Substitutions in a minibinder against a DUF1795 domain protein

The binder covers a patch of strand, helix and loop on a DUF1795 domain-containing protein from Acidobacteriota. The strand is rich in basic side chains, while the helix and the loop after it mix polar and hydrophobic ones.

Target sequence, possibly one domain of the protein: MLRSFLVASIVLSSLSLGLPAQDNGRVFKDPHGAYMLVLRDRWEPVTYKDGAGHTVVDIIYENRERGLLRIRKRHVDREMTPEEFARRMQETSFQFRPGFTRGSLEPFNRGPYPGALLTFDFTYGGRPKTARYYYLKVDPHTFYVLQFEGNPQVLRTMRNRTDLMAQSFRVLG

Starting binder: MSEKTRGALRSYDLFLEQAERAKAEAERKIAAGEEPNLDVLDSYTEGAVEMANILDALIKEEQA

Computed backbone of the complex, before any changes:
Amino acid sequence: MLRSFLVASIVLSSLSLGLPAQDNGRVFKDPHGAYMLVLRDRWEPVTYKDGAGHTVVDIIYENRERGLLRIRKRHVDREMTPEEFARRMQETSFQFRPGFTRGSLEPFNRGPYPGALLTFDFTYGGRPKTARYYYLKVDPHTFYVLQFEGNPQVLRTMRNRTDLMAQSFRVLG
Amino acid sequence: MSEKTRGALRSYDLFLEQAERAKAEAERKIAAGEEPNLDVLDSYTEGAVEMANILDALIKEEQA
Repeated sequence: MLRSFLVASIVLSSLSLGLPAQDNGRVFKDPHGAYMLVLRDRWEPVTYKDGAGHTVVDIIYENRERGLLRIRKRHVDREMTPEEFARRMQETSFQFRPGFTRGSLEPFNRGPYPGALLTFDFTYGGRPKTARYYYLKVDPHTFYVLQFEGNPQVLRTMRNRTDLMAQSFRVLG
Repeated sequence: MSEKTRGALRSYDLFLEQAERAKAEAERKIAAGEEPNLDVLDSYTEGAVEMANILDALIKEEQA
């Protein structure tokens, strides 16, 4: 069963007409049925089983070192704003990553959910990385976090693309 | 031990404590015939795992 078939059809139709391609995006639906978003550019989903047998989705730009998107569902016991939750996660986790360098924290309200955009740098395996995390509050106690990570130069050149992908995010059901 | 590693240890302890509380509540619900809230458990467990990986990296740096 194809997991991303609708998005691939749109791209092929554009190329077959011989006109300049327009990146209208490709709809990606979560294999577990929880969410969807529109993938832009060369962001492609890879679905696999982890060591515990759970279905995992990595959304990859060329390879995992250049660009990786992982989408995480997070629960909060007390209601908080997206900015508060993003700050809490930076203070309790991300700031301890090797090579951490603080970036920015700003509102992200381009989609249907209140949101925050957190950026920071870190190192992984001795290589520089940039994180760009979109915190989307989908109900009073639930966030989805779109975790973009990758090569700093790659992520720096596609801010509009990652914003559009985050803006397109929708919870299903 | 560095201050960065000490801070990571405190954060690990906090995530682990919340994960243990969430696990105990899920077990209580199962014993009572109720449906456990696994999203709560998963959230705190994943936080604890992330901090454990950060600690491992910090400790390896300090031993190098």

The binder has 64 residues, so every higher number below belongs to the target. Its first helix lies against Thr92 and Phe96, and its second runs from the strand around His75 to the loop at Pro98. All structures and outcomes are computed rather than measured, with each comparison resting on a score for the predicted interface.

The first design changes binder Asp42 to Phe, at a second-helix position with no steady target contact. It outperforms the starting binder in silico and becomes the baseline. Phe42 makes no steady contact either, and binder Glu50 loses a hydrogen bond to target Ser93, so the contacts do not explain the gain.

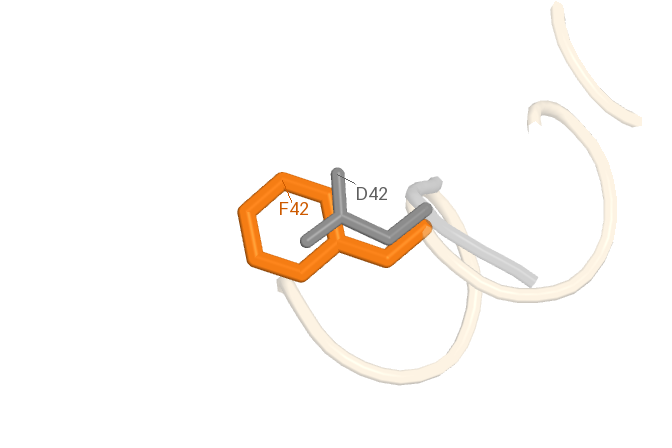
Asp42 to Phe, with the old side chain gray and the new one orange; target residues, blue in close-ups, are too distant to appear here. These views use one predicted model apiece and draw its polar contacts as dashes; only those that persist from model to model count as bonds in the text.

Next, Ser11 to Thr is paired with Ser43 to Asn. The serines hydrogen bond to the target backbone at Thr92 and His75, respectively, and Ser43 also rests against His75. The design ranks far worse, and the binder cannot be placed with confidence. Larger side chains may not fit so near the backbone, though either substitution could be responsible.

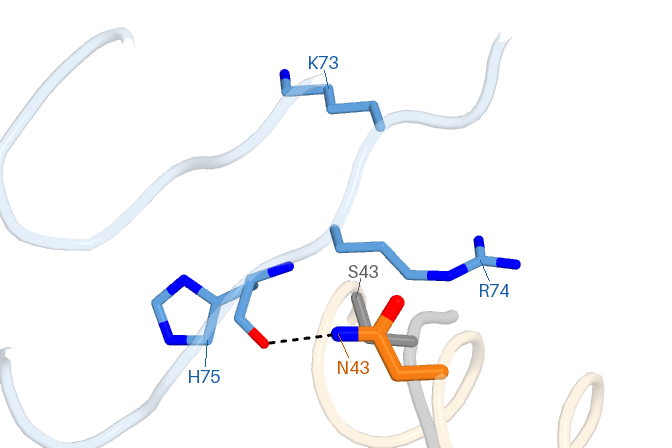
Ser43 to Asn, with target Lys73, Arg74 and His75.

Ser11 to Gln comes with Glu50 to Leu. In the baseline, Ser11 bonds to the backbone of target Thr92, and Glu50 forms a salt bridge with Arg97. The pair is far inferior by the score. No reliable complex emerges, perhaps because glutamine is too long for the serine's bond or because leucine cannot pair with a charge.

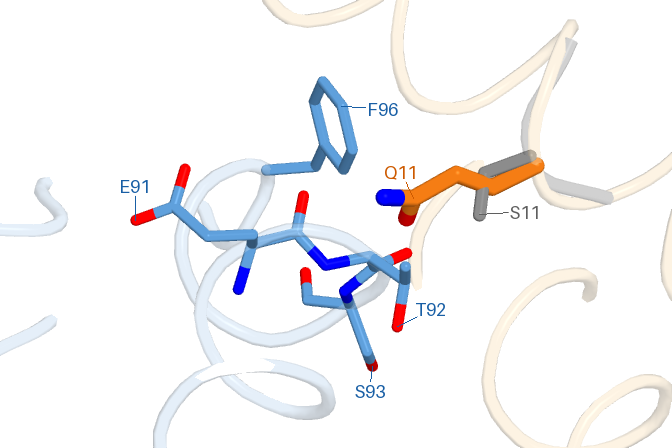
Ser11 to Gln, laid onto the baseline pose beside target Glu91, Thr92, Ser93 and Phe96.

Ser43 to Pro alone replaces the serine that touches target His75 and bonds to its backbone. Predicted binding is much weaker. Pro43 lies against Arg74 instead, and binder Glu46 loses its packing there. Proline has no hydroxyl to offer the strand and probably also strains the second helix.

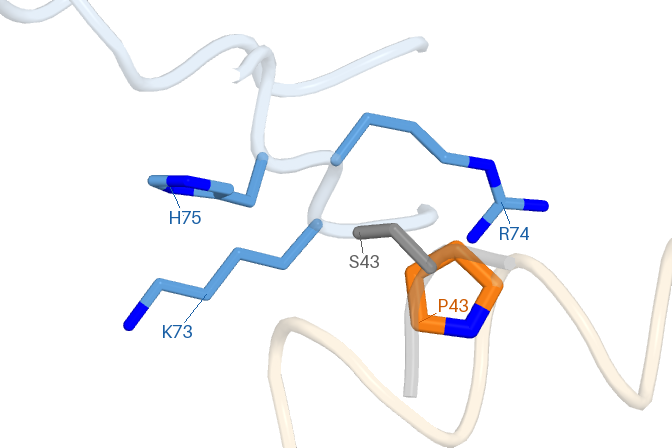
Ser43 to Pro, with target Lys73, Arg74 and His75.

Asp39 to Leu alters a residue early in the second helix that forms a salt bridge with target Lys73 and touches His75. This design ranks worse. Leucine contacts both, but the bridge is gone; binder Ser43 also stops packing against His75, while Glu50 regains its bond to Ser93. Nonpolar contact seems a poor exchange for the charge pair.

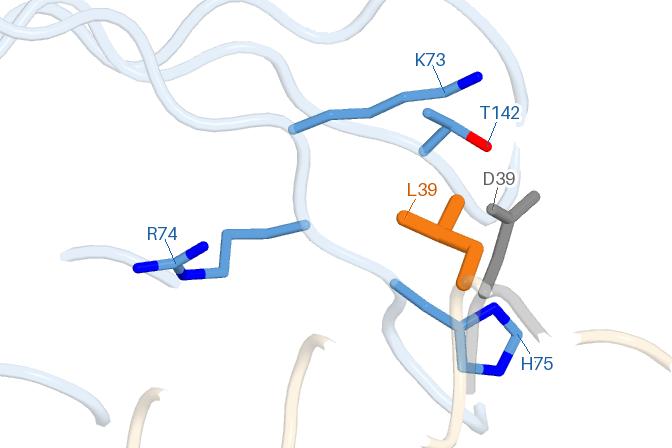
Asp39 to Leu, near target Lys73, Arg74, His75 and Thr142.

Glu50 to Ala changes the binder's salt-bridge partner for target Arg97. It underperforms by a wide margin in silico, and the binder's position becomes uncertain. As a lone substitution, it suggests that an acid matters on this basic surface, which may also account for the earlier Leu50 result.

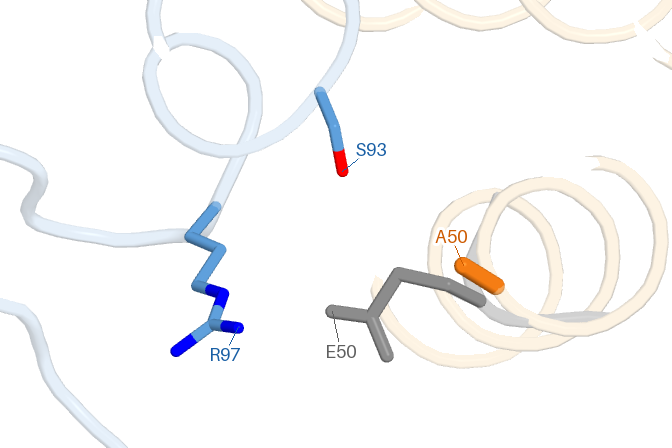
Glu50 to Ala, overlaid on the baseline pose with target Ser93 and Arg97.

Late in the second helix, Ile54 to Ala joins Leu58 to Ser. Ile54 sits against target Phe96 and Arg97, and in the baseline Leu58 covers Pro98. The result is a far worse rank, with no dependable docking. Shrinking both probably strips hydrophobic cover from this patch, but their shares cannot be separated.

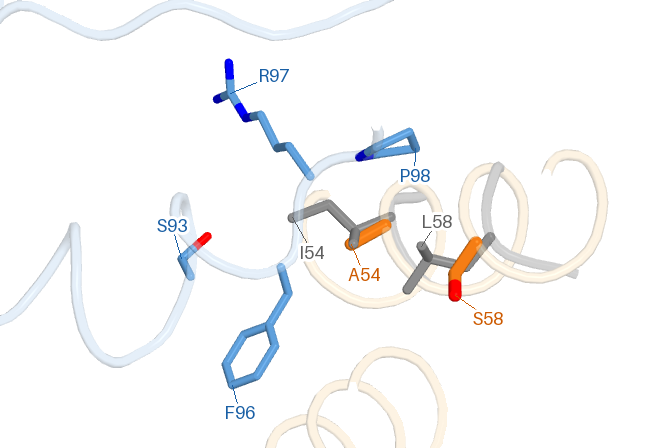
Ile54 to Ala and Leu58 to Ser on the baseline pose, with target Ser93, Phe96, Arg97 and Pro98.

Another design combines Met51 to Asn with Leu58 to Phe. The methionine contacts target Ser93 and Phe96, and the leucine contacts Pro98. By the score it is far inferior. The binding arrangement is unresolved; a short polar residue may suit Phe96 poorly, or a rigid ring may fit badly at Pro98.

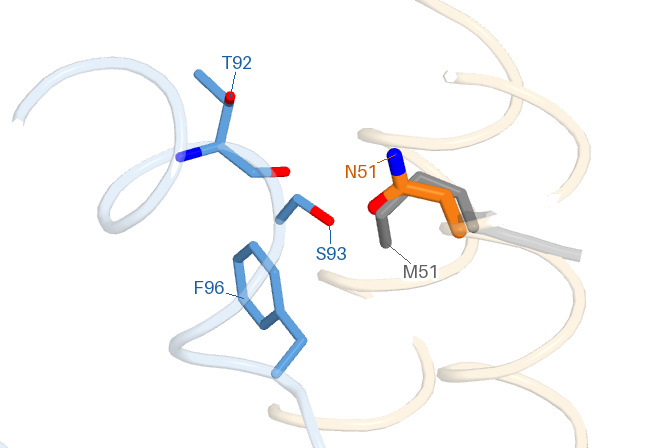
Met51 to Asn, superimposed on the baseline pose with target Thr92, Ser93 and Phe96.

Ser11 to Gly removes the side chain that bonds to the backbone of target Thr92. The design is predicted to bind much more weakly and has no trustworthy placement. Glycine lacks the hydroxyl and may loosen the helix. The paired threonine and glutamine designs are also consistent with a need for a small hydrogen bond donor.

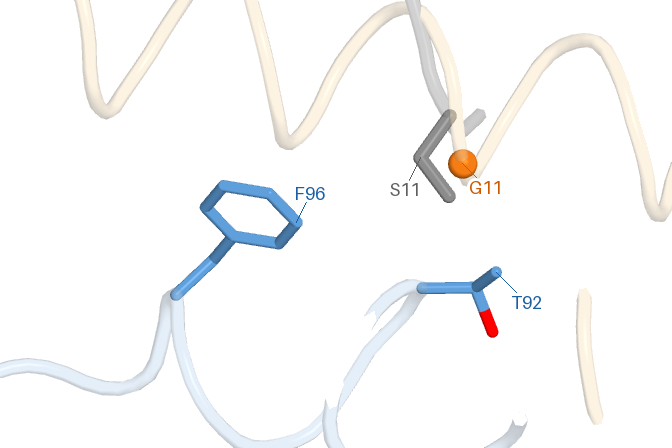
Ser11 to Gly, with target Thr92 and Phe96.

Ile54 to Trp enlarges the binder residue lying against target Phe96 and Arg97. It ranks far below the baseline, and the modelled complex is unreliable. The indole is probably too bulky for the space that isoleucine fills.

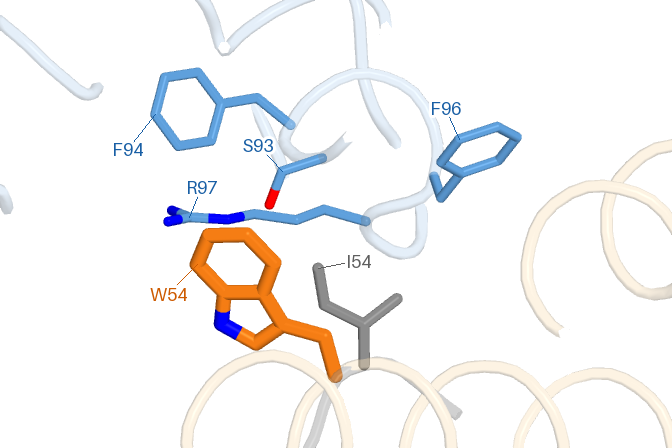
Ile54 to Trp on the baseline pose, among target Ser93, Phe94, Phe96 and Arg97.

Leu58 to Lys puts a charge on the binder position that covers target Pro98. In silico it underperforms heavily, with no settled orientation. Lysine is plausibly a poorer partner for the nonpolar proline ring, and nearby Arg97 may repel it.

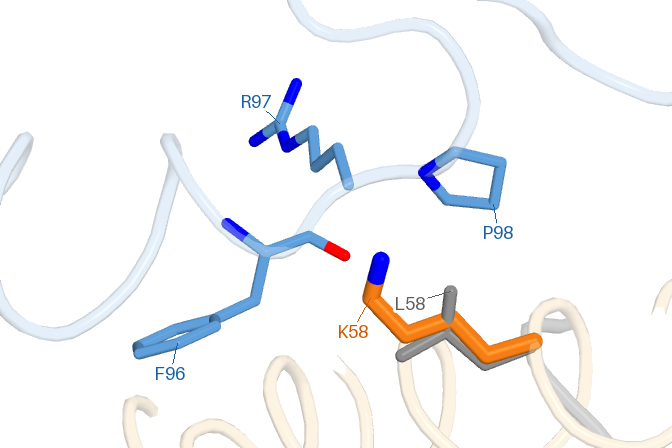
Leu58 to Lys, laid onto the baseline pose with target Phe96, Arg97 and Pro98.

Lys4 to Glu is tried with Glu46 to Gly. Lys4 leans on target Phe96 and bonds to the Arg97 backbone, while Glu46 packs and forms a salt bridge with Arg74. The combination ranks far worse and yields no credible complex. Each helix presumably loses a polar anchor, and this design cannot apportion the damage.

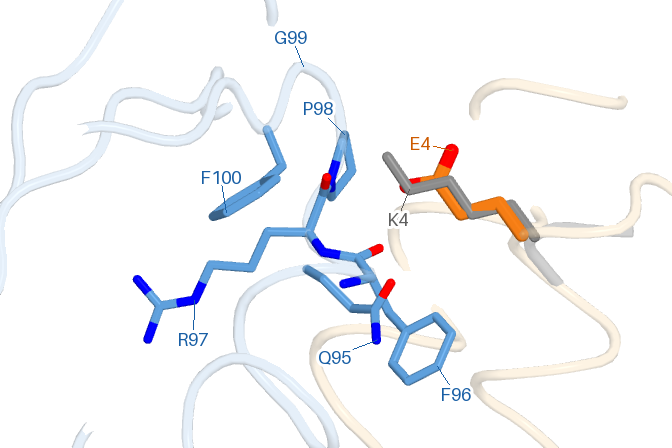
Lys4 to Glu from the paired design, on the baseline pose beside target Gln95 through Phe100.

Lys4 to Glu now stands alone, replacing the same contacts with target Phe96 and Arg97. It too is far inferior by the score, with placement again in doubt. The charge reversal therefore suffices without Gly46, probably because glutamate cannot donate a hydrogen bond to a backbone carbonyl and is repelled by it.

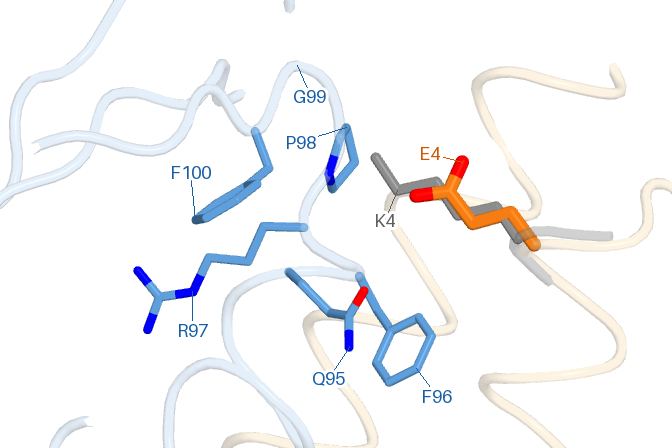
Lys4 to Glu alone, on the baseline pose beside target Gln95 through Phe100.

Asp39 to Glu lengthens the binder acid that pairs with target Lys73 and touches His75. The design is predicted to bind more tightly, so Glu39 joins Phe42 in the baseline. It keeps the salt bridge and packs against Lys73 in place of His75. Binder Phe15 gains contact with Met89 and Ser93, and Ser43 with Arg74, although Glu46 loses its packing on Arg74. The extra reach may let both helices settle while preserving the charge pair that leucine gives up.

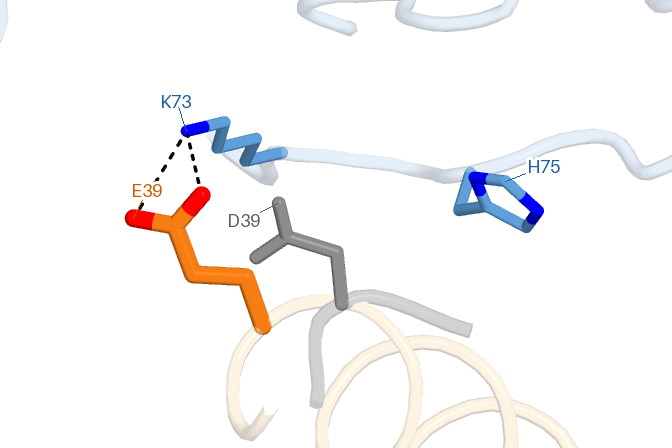
Asp39 to Glu, with target Lys73 and His75.

Ala8 to Tyr places a ring where a first-helix methyl group meets target Phe96. The rank is far worse, and no convincing fit is found. The helix probably passes too close to Phe96 to admit a large side chain.

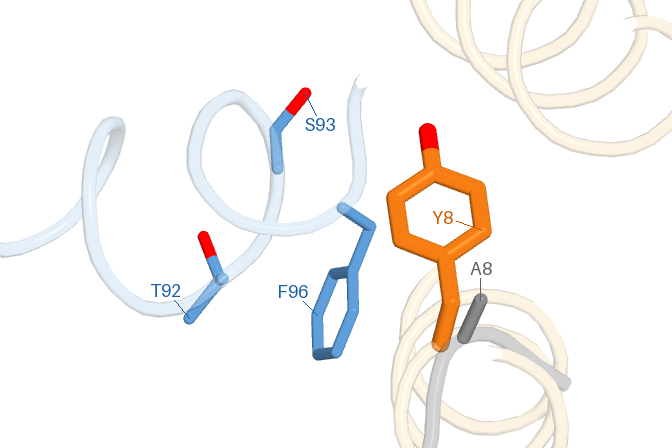
Ala8 to Tyr, overlaid on the baseline pose with target Thr92, Ser93 and Phe96.

Leu16 to Arg and Gly47 to Asn change one position in each helix, neither in steady contact with the target. The design is superior by the score, and both substitutions enter the baseline. Asn47 hydrogen bonds to target Arg74, while Arg16 finds no steady partner. Binder Glu46 packs against Arg74 again, and Ile54 loses a contact with Ser93. The new bond is a plausible contributor, but neither substitution is tested alone.

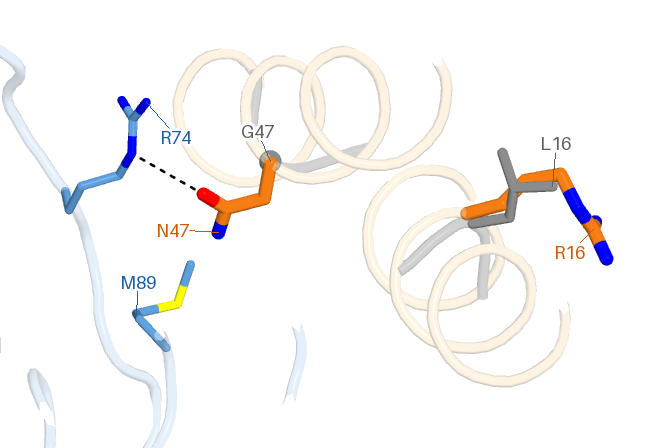
Gly47 to Asn and Leu16 to Arg, with target Arg74 and Met89.

Lys4 to Ala shortens the side chain that lies along target Phe96 and bonds to the Arg97 backbone. It underperforms the new baseline in silico. Ala4 only grazes Phe96, the bond is lost, and binder Phe15 slips away from Met89 and Ser93. Since a neutral replacement also costs something, lysine's own contacts appear to matter.

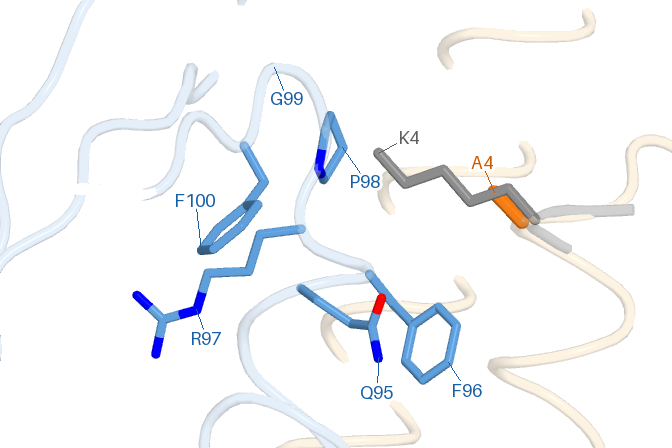
Lys4 to Ala, beside target Gln95 through Phe100.

Glu50 to Asn accompanies Ile54 to Leu. In this baseline Glu50 forms its salt bridge with target Arg74, and Ile54 still meets Phe96 and Arg97. Much weaker binding is predicted. Leu54 keeps both partners, whereas Asn50 hardly reaches Arg74. Binder Glu46 gains a bridge to Arg72, but Phe15 leaves Met89 and Ser93, and Ala57 leaves Pro98. Loss of the acid would fit the Ala50 result, though leucine's shape may contribute.

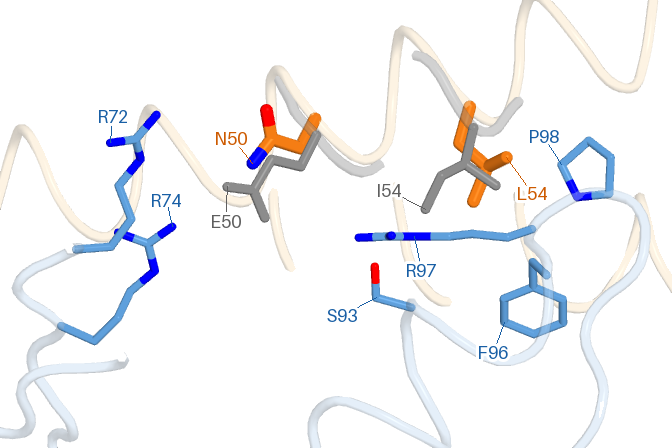
Ile54 to Leu and Glu50 to Asn, with target Arg72, Arg74, Phe96 and Arg97.

Tyr44 to Gln replaces a second-helix ring that rests on target His75 and Asp77 and hydrogen bonds to the latter. The design ranks worse. Gln44 merely brushes His75, and binder Phe15 loses contact with Met89. Glutamine seems to lack the breadth and reach to span both partners.

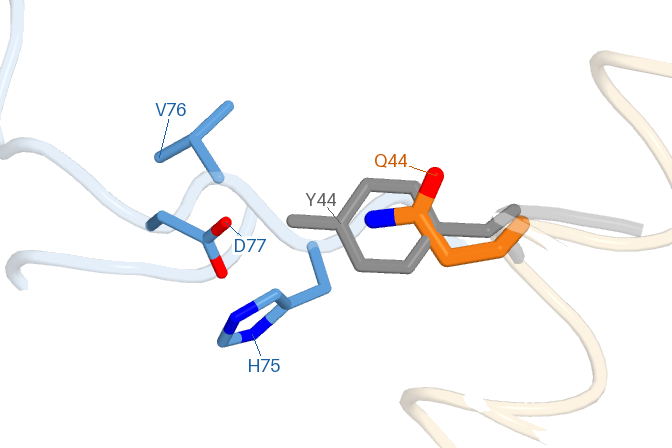
Tyr44 to Gln, with target His75, Val76 and Asp77.

The best design carries Leu16 to Arg, Asp39 to Glu, Asp42 to Phe and Gly47 to Asn. It ranks far better than the starting binder, and its interface is predicted with confidence.

Final binder: MSEKTRGALRSYDLFREQAERAKAEAERKIAAGEEPNLEVLFSYTENAVEMANILDALIKEEQA

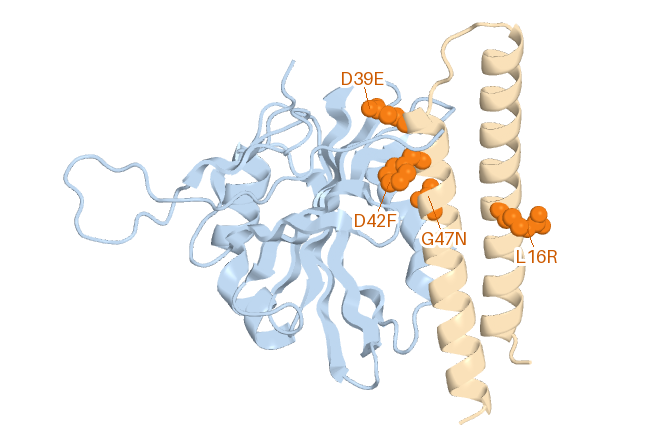
The final complex, with the target pale blue, the binder pale orange and side chains that differ from the start as orange spheres.

Along the target's basic strand, the predictions favor acids and hydrogen bonding partners on the binder: Glu39 for Lys73, Glu46 and Glu50 around Arg74, a small Ser43 at the His75 backbone, and Tyr44 reaching Asp77. Asn47 also bonds to Arg74 but is supported only together with Arg16, and Phe42 is favored for no evident reason.

Around target Phe96 and Pro98, they favor closely fitted nonpolar side chains, a small Ala8 and medium-sized Met51, Ile54 and Leu58. Lys4 and Ser11 bond to the target backbone nearby, and Phe15 lies on the target helix. The predictions argue against removing those bonds, neutralizing the acids at binder positions 39 and 50, placing large rings at 8 or 54, putting a positive charge at 58, or introducing proline at 43.